A binder for the competence protein ComFB from Alicyclobacillus has to cover a largely helical surface where greasy leucine, methionine and valine side chains lie among charged ones. The chemical problem is to shield the nonpolar groups from water without leaving a buried charge unpaired. Every structure and binding outcome here is computed, not measured.

Target sequence: MRHVRNAMESIVEYIYESEITRLHKMKCNCDQCVSDVFALALNHLPPRYVSTSVGEAFVETMVMDIQLKLDVVRELMMAVVTVENNPRHD

Starting binder, a 65-residue minibinder: NLKLDPNSPAYREVVEVVIRFYIRQLPDVSEEEVERFIANLAEQFGGDPEALKALFEELRRKEAQ

Computed backbone of the complex, before any changes:
């Protein structure tokens, strides 16, 4: 892919670190569990493709949108519950 | 859409985090906006809108303390 990425990747990580960690304590927060949470949430959120040169400004604008944040918080928490009930690490 | 069993602990846990997040982001919302948020919440997660409103008001009181 040329300089195109899904801005939701950055948004999901940002909201997880800034909001989810403060509102909910996961039973396990190792890299595998957190990665599983991100993957599950991203697969349930519409992608927001951006070019790299526009991406940072667009992400900052998007995180000011409360409805987008609510959608991301919703999908992150659904993913958290799923991962906590079905951990994949040995 | 993403529906949990409204009687499950998982439903309550998810919905509480979403409500607490909303309250912290928008402390001075109108009652009309609150009603709209609750209606959307019921559509997204299922459950009784009146029960969700009661939970919202409970969490709003706790946050104000």
């Amino acid at each position: 892919m040329r300089h195109v990425r899904n801005a939701m990747e950055s948004i999901v990580e940002y909201i997880y670190e800034s909001e989810i960690t403060r509102l909910h304590k996961m039973k396990c927060n190792c890299d595998q569990c957190v990665s599983d949470v991100f993957a599950l949430a991203l697969n349930h959120l519409p992608p927001r493709y951006v070019s790299t040169s526009v991406g940072e400004a667009f992400v900052e604008t998007m995180v000011m949108d409360i409805q987008l944040k609510l959608d991301v918080v919703r999908e992150l928490m659904m993913a958290v519950v799923t991962v906590e009930n079905n951990p994949r690490h040995d | 859409n993403l529906k949990l069993d409204p009687n499950s602990p998982a439903y309550r846990e998810v919905v509480e985090v979403v409500i607490r997040f909303y309250i912290r982001q928008l402390p001075d919302v109108s009652e009309e906006e609150v009603e709209r948020f609750i209606a959307n919440l019921a559509e997204q997660f299922g459950g009784d809108p009146e029960a969700l409103k009661a939970l919202f008001e409970e969490l709003r009181r706790k946050e104000a303390q």

Mutations are always in the binder. Each variant is built on, and compared with, the parent: the best design up to that point.

Gln25→Asp likely disfavors complex formation. In helix 1, the glutamine hydrogen-bonds to target Glu19 and Lys69 and rests on Ile66. Aspartate forms a salt bridge with Lys69, but gives up the Glu19 hydrogen bond, puts a like charge near that residue and no longer reaches Ile66. The shorter side chain may gain too little to offset these costs.

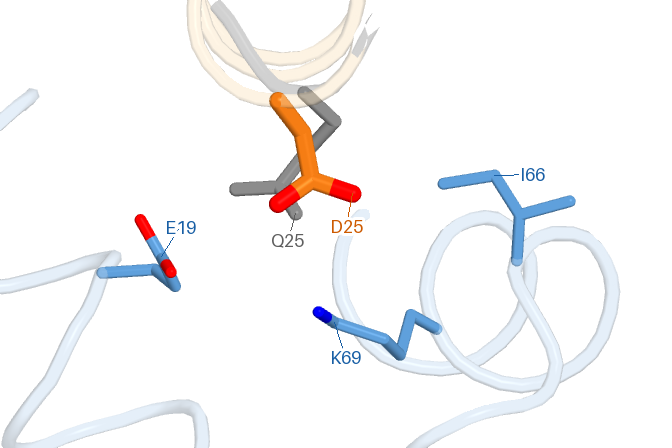
Gln25→Asp beside target Glu19, Ile66 and Lys69, with the old side chain gray, the new one orange and target residues blue. Only one of the repeated predictions is pictured each time, with dashes for its possible hydrogen bonds; only those that persist from model to model count as bonds in the text.

For Phe37→Trp, the predicted effect on binding is strongly unfavorable. The helix 2 phenylalanine lies against target Leu70, which tryptophan only grazes. Binder Arg20 also loses target Leu23, and binder Phe21 loses target Ile66, suggesting that the larger ring disturbs how helix 1 sits.

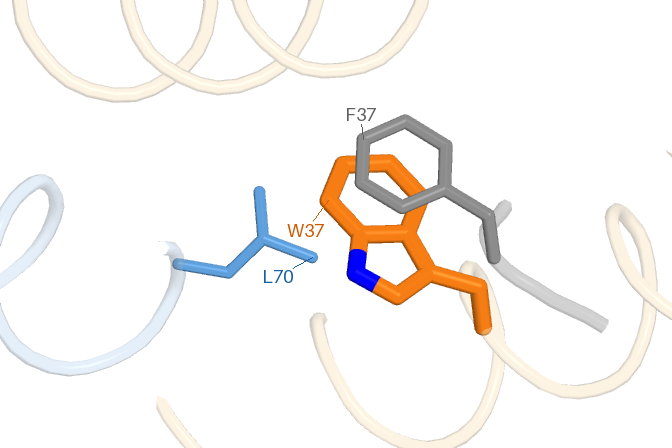
Phe37→Trp with target Leu70.

On this prediction, Phe37→Tyr would make binding weaker. Tyrosine keeps no lasting contact with target Leu70, and helix 1 again sheds contacts, including the hydrogen bond from binder Gln25 to target Glu19. This position seems to tolerate neither added bulk nor an added polar group.

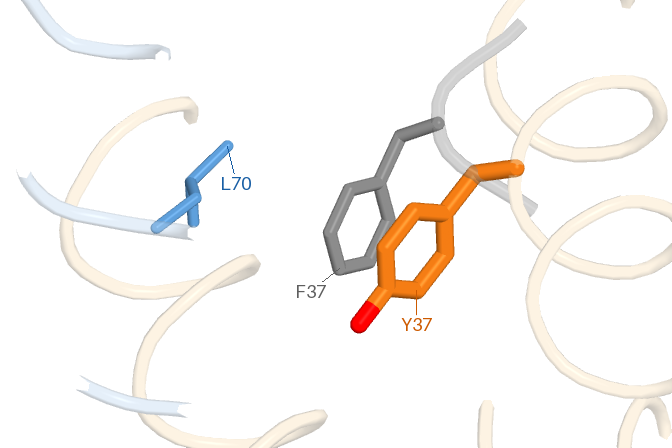
Phe37→Tyr with target Leu70.

Glu13→Ser + Phe45→Tyr leaves the binder's modelled hold on the target looser than the parent's. In helix 1, serine removes a like charge near target Glu84, but loses the glutamate's hydrogen bond and packing with target His24. In helix 2, tyrosine retains the contact with target Arg74 and adds Met78. The retreat from His24 is a plausible cause, though the pair does not isolate it.

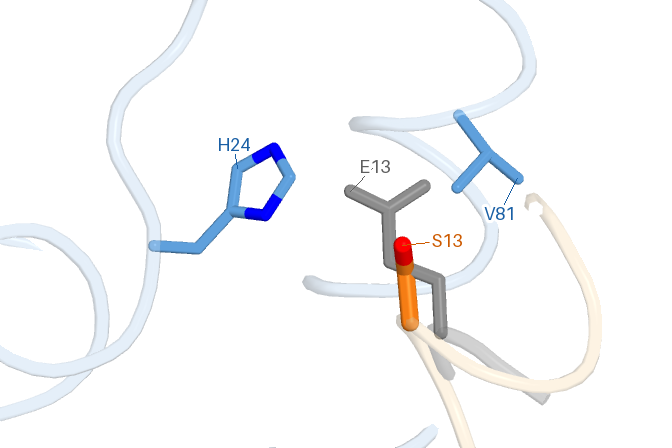
Glu13→Ser with target His24 and Val81.

Val18→Ile + Gln25→Glu likely favors complex formation. Valine 18, in helix 1, only brushes the target, whereas the larger isoleucine settles against target Arg74. Glutamate forms a salt bridge with target Lys69 and, unlike aspartate, still reaches Ile66, although it too sits near Glu19. Binder Leu26 gains Ile66 as well, but does so in several losing variants too. Either mutation could account for the gain, and both enter the parent.

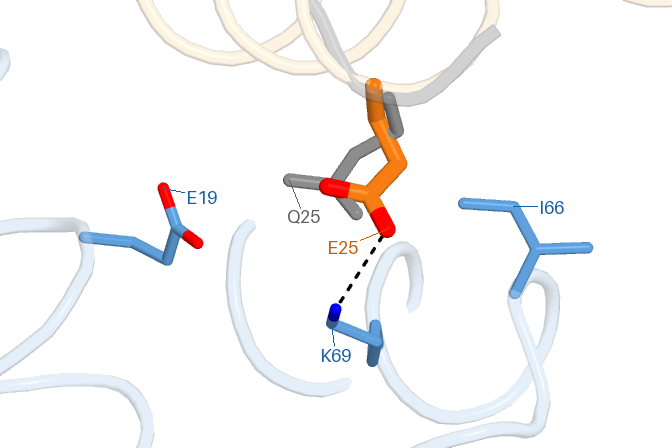
Gln25→Glu with target Glu19, Ile66 and Lys69.

The computed effect of Phe21→Val on binding is favorable. Valine gives up target Ile66 but keeps the ring's contacts with Glu19, Lys69, Leu70 and Val73. Binder Glu13 now packs against target His24, and binder Glu25 against target Lys69. A compact side chain here may let the rest of helix 1 sit closer. Val21 is carried forward.

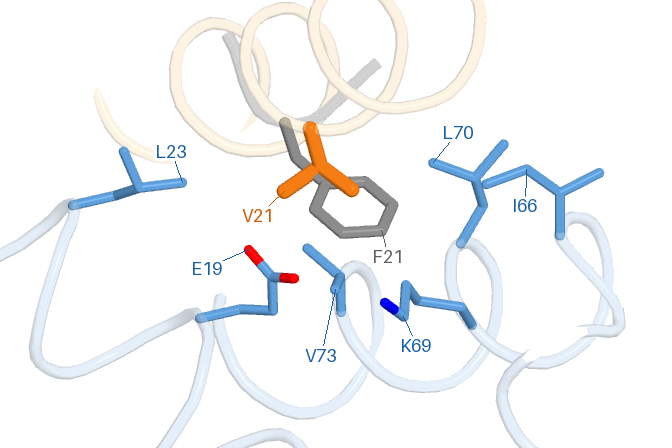
Phe21→Val among target Glu19, Leu23, Ile66, Lys69, Leu70 and Val73.

Arg20→Glu + Phe45→Tyr would, by prediction, make binding much weaker. Position 20 in helix 1 still touches target Leu23, and position 45 still touches target Arg74 and Met78, so the contacts do not explain the drop. The charge reversal could matter, but tyrosine 45 has now appeared in both losing pairs, and neither mutation can be singled out.

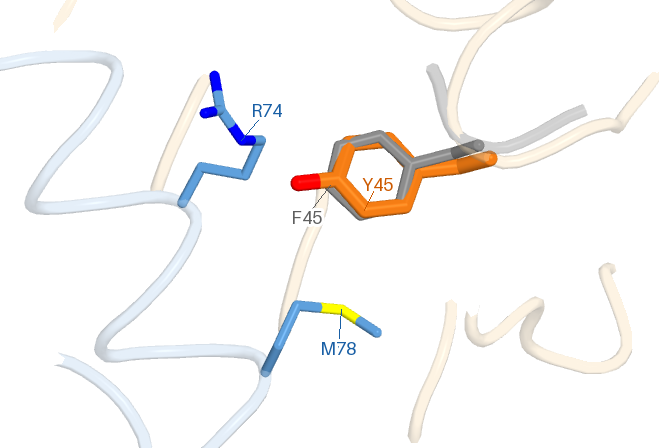
Phe45→Tyr with target Arg74 and Met78.

Val14→Glu + Ile18→Lys leaves the predicted hold far looser. In the parent, Val14 of helix 1 nestles among target Met77, Met78 and Val81, and Ile18 leans on target Arg74. The variant has no reliably modelled position on the target, so its contacts are unknown. Burying a carboxylate in a nonpolar patch and placing lysine beside arginine are both plausible penalties.

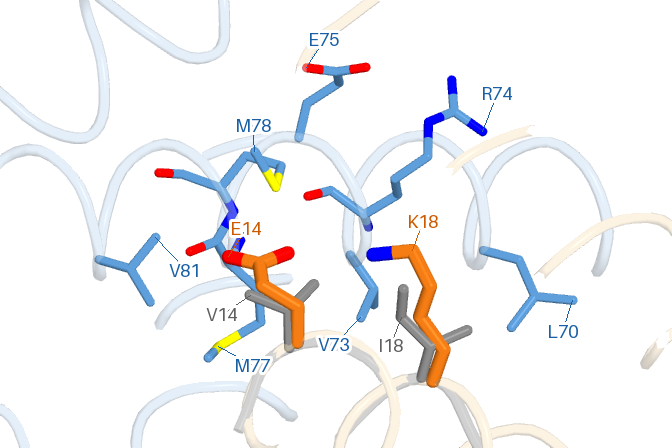
Val14→Glu + Ile18→Lys laid onto the parent's pose, with target residues including Arg74, Met77, Met78 and Val81.

Phe45→Gln likely promotes complex formation. Glutamine stays against target Arg74 and lets go of Met78. In the binder's N-terminal loop, Leu4 gains target Val81 while Leu2 loses target Met78. A flexible polar side chain may suit the arginine's surroundings better than a ring, though the contacts alone do not establish why. Gln45 joins the parent.

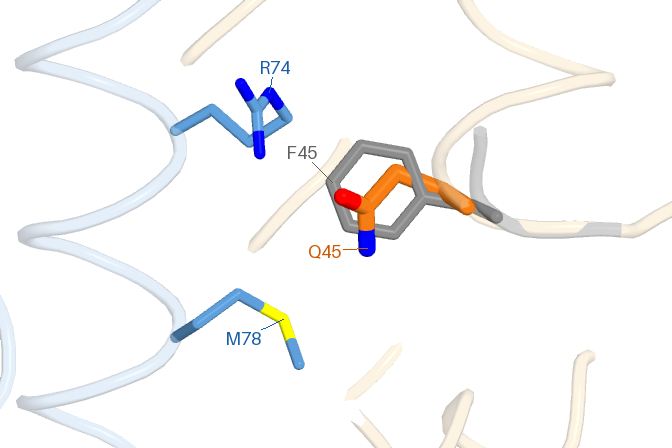
Phe45→Gln with target Arg74 and Met78.

For Leu4→Pro, the expected effect on binding is unfavorable. The loop leucine spans target Met78 and Val81, while proline reaches only Met78, and binder Glu13 slips off target His24. Proline's short ring and constrained backbone probably cover this nonpolar patch less well.

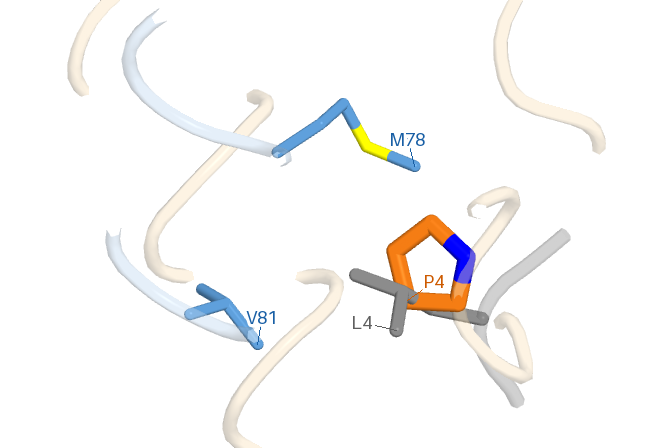
Leu4→Pro with target Met78 and Val81.

On this prediction, Glu13→Gln would make binding essentially no different. Glutamine preserves the packing against target His24 and removes the like charge near target Glu84. That repulsion apparently costs little, and given the serine variant, reach may matter more here than charge. The parent keeps Glu13.

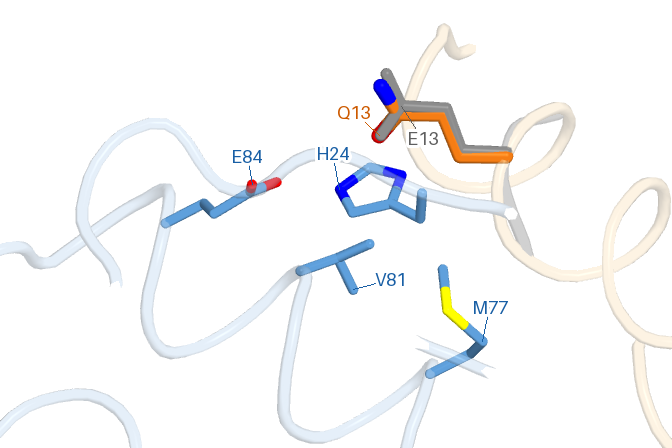
Glu13→Gln with target His24, Met77, Val81 and Glu84.

Glu58→Lys leaves the modelled hold about as it is. Neither side chain at this helix 3 position makes a persistent contact with the target, which probably explains why reversing the charge matters so little. Binder Leu4 loses target Val81 without evident cost. The mutation is not adopted.

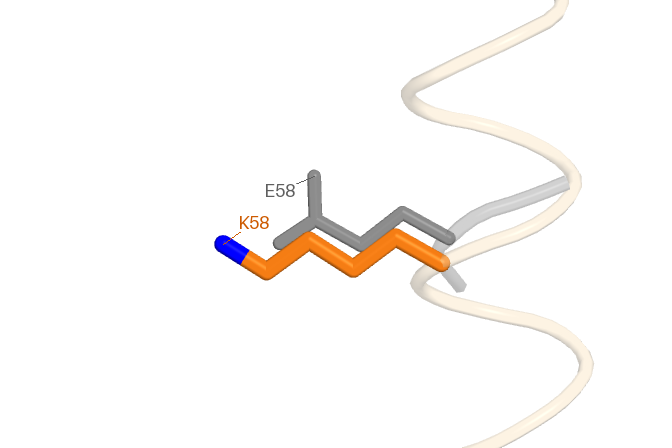
Glu58→Lys, with no target residue near enough to be drawn.

Val14→Ala likely disfavors complex formation, and by a wide margin. Alanine still touches target Met77 and Met78 but falls short of Val81, and binder Arg24 loses target Arg22. New contacts from binder Leu2 to target His44 and Met78, and from binder Gln45 to Met78, do not compensate. Valine's branched side chain seems to fill a space that a methyl group leaves partly empty.

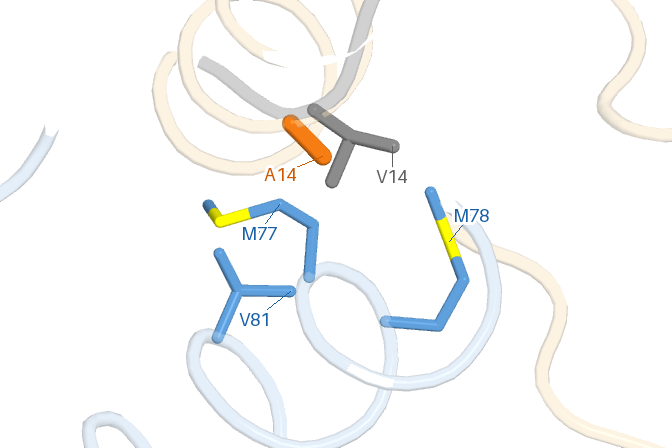
Val14→Ala with target Met77, Met78 and Val81.

The predicted effect of Val21→Tyr + Glu25→Gly is unfavorable. Tyrosine keeps the valine's contacts and adds target Leu23, while glycine forfeits the salt bridge with target Lys69 and the packing against Ile66. Binder Leu4 and Glu13 also lose target Val81 and His24, respectively. Restoring a ring at 21 and removing the side chain at 25, which also tends to destabilize a helix, could each contribute.

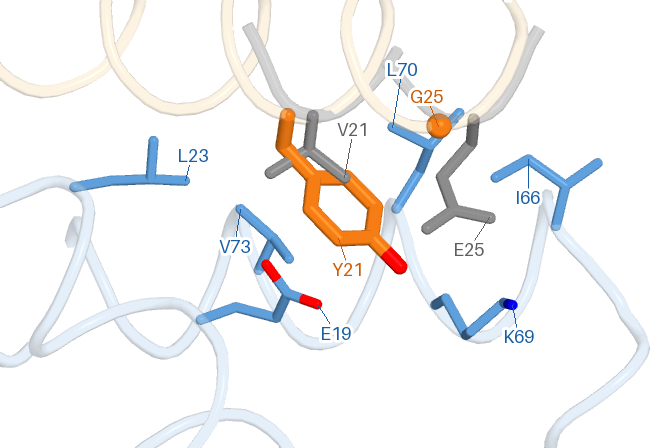
Val21→Tyr + Glu25→Gly with target Glu19, Leu23, Ile66, Lys69, Leu70 and Val73.

Tyr22→Phe would make no appreciable difference to predicted binding. Either ring at this helix 1 position lies against target Leu70, so the hydroxyl appears dispensable. Elsewhere, binder Phe37 gains target Leu70 and binder Leu4 loses target Val81. The parent retains Tyr22.

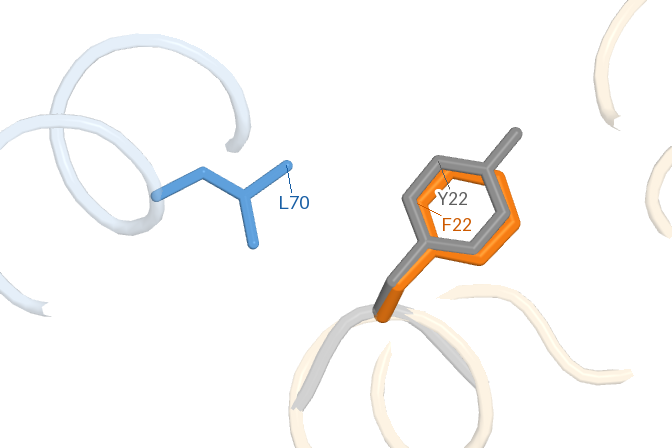
Tyr22→Phe with target Leu70.

Val17→Met leaves the computed hold looser than the parent's. The helix 1 valine sits between target Leu23 and Met77, and methionine keeps these and extends to target Ile20. Binder Arg24 trades its packing against target Arg22 for a salt bridge with Glu19, and binder Leu4 loses target Val81. The longer, more flexible side chain may crowd a site that valine already fits.

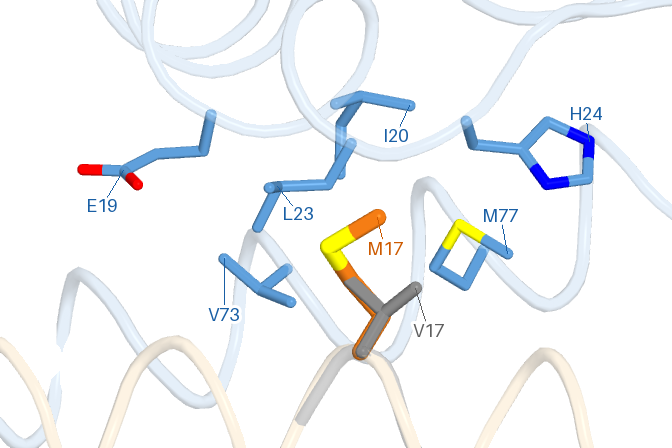
Val17→Met with target Glu19, Ile20, Leu23, His24, Val73 and Met77.

Arg24→Gln + Leu26→Lys likely leaves complex formation unaffected. At the end of helix 1, glutamine replaces an arginine's like-charge packing against target Arg22 with a hydrogen bond. In the following loop, lysine touches target Ile66 as leucine does, presumably through its methylene groups. Both positions may be tolerant, or the effects may cancel. Neither mutation is kept.

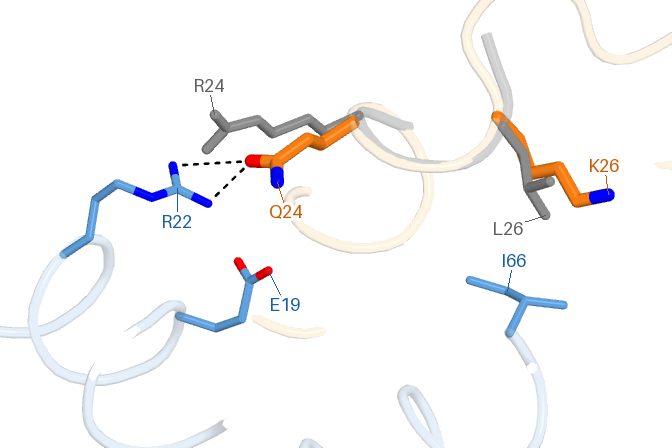
Arg24→Gln + Leu26→Lys with target Glu19, Arg22 and Ile66.

The best design overall carries Val18→Ile + Phe21→Val + Gln25→Glu + Phe45→Gln. It is predicted to bind far better than the starting design, with a confidently modelled interface.

Final binder: NLKLDPNSPAYREVVEVIIRVYIRELPDVSEEEVERFIANLAEQQGGDPEALKALFEELRRKEAQ

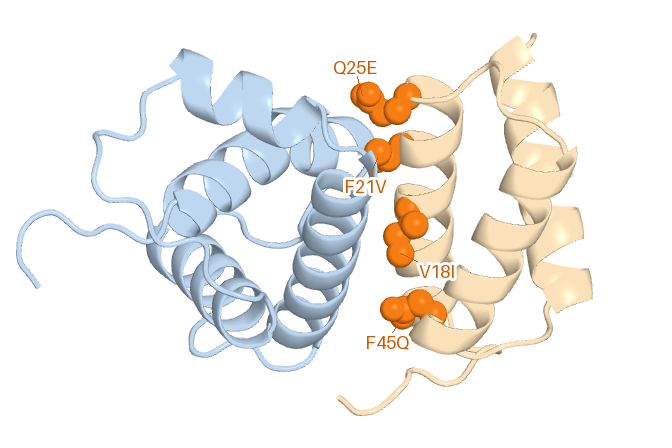
The whole final complex, with the target pale blue, the binder pale orange and side chains that differ from the start as orange spheres.

Against this target, the predictions favor an interface carried by compact, branched nonpolar side chains on binder helix 1. Val14 covers target Met77, Met78 and Val81, Val17 lies between Leu23 and Met77, and Val21 meets Leu70 and Val73. Ile18 against target Arg74 and Glu25 against target Lys69 and Ile66 are favored as a pair. Around this core, the models prefer leucine at 4, phenylalanine at 37 and glutamine at 45, and they accept glutamate or glutamine at 13 and tyrosine or phenylalanine at 22.

The predictions argue against shrinking Val14, lengthening Val17, a phenylalanine at 21, a short acid at 25, proline at 4, and tryptophan or tyrosine at 37. Charges at 14 and 18, serine at 13, glutamate at 20, tyrosine at 21 or 45 and glycine at 25 also fare poorly, though only in pairs. Side chains sized to their sites do better in these models than ones that merely touch more of the target.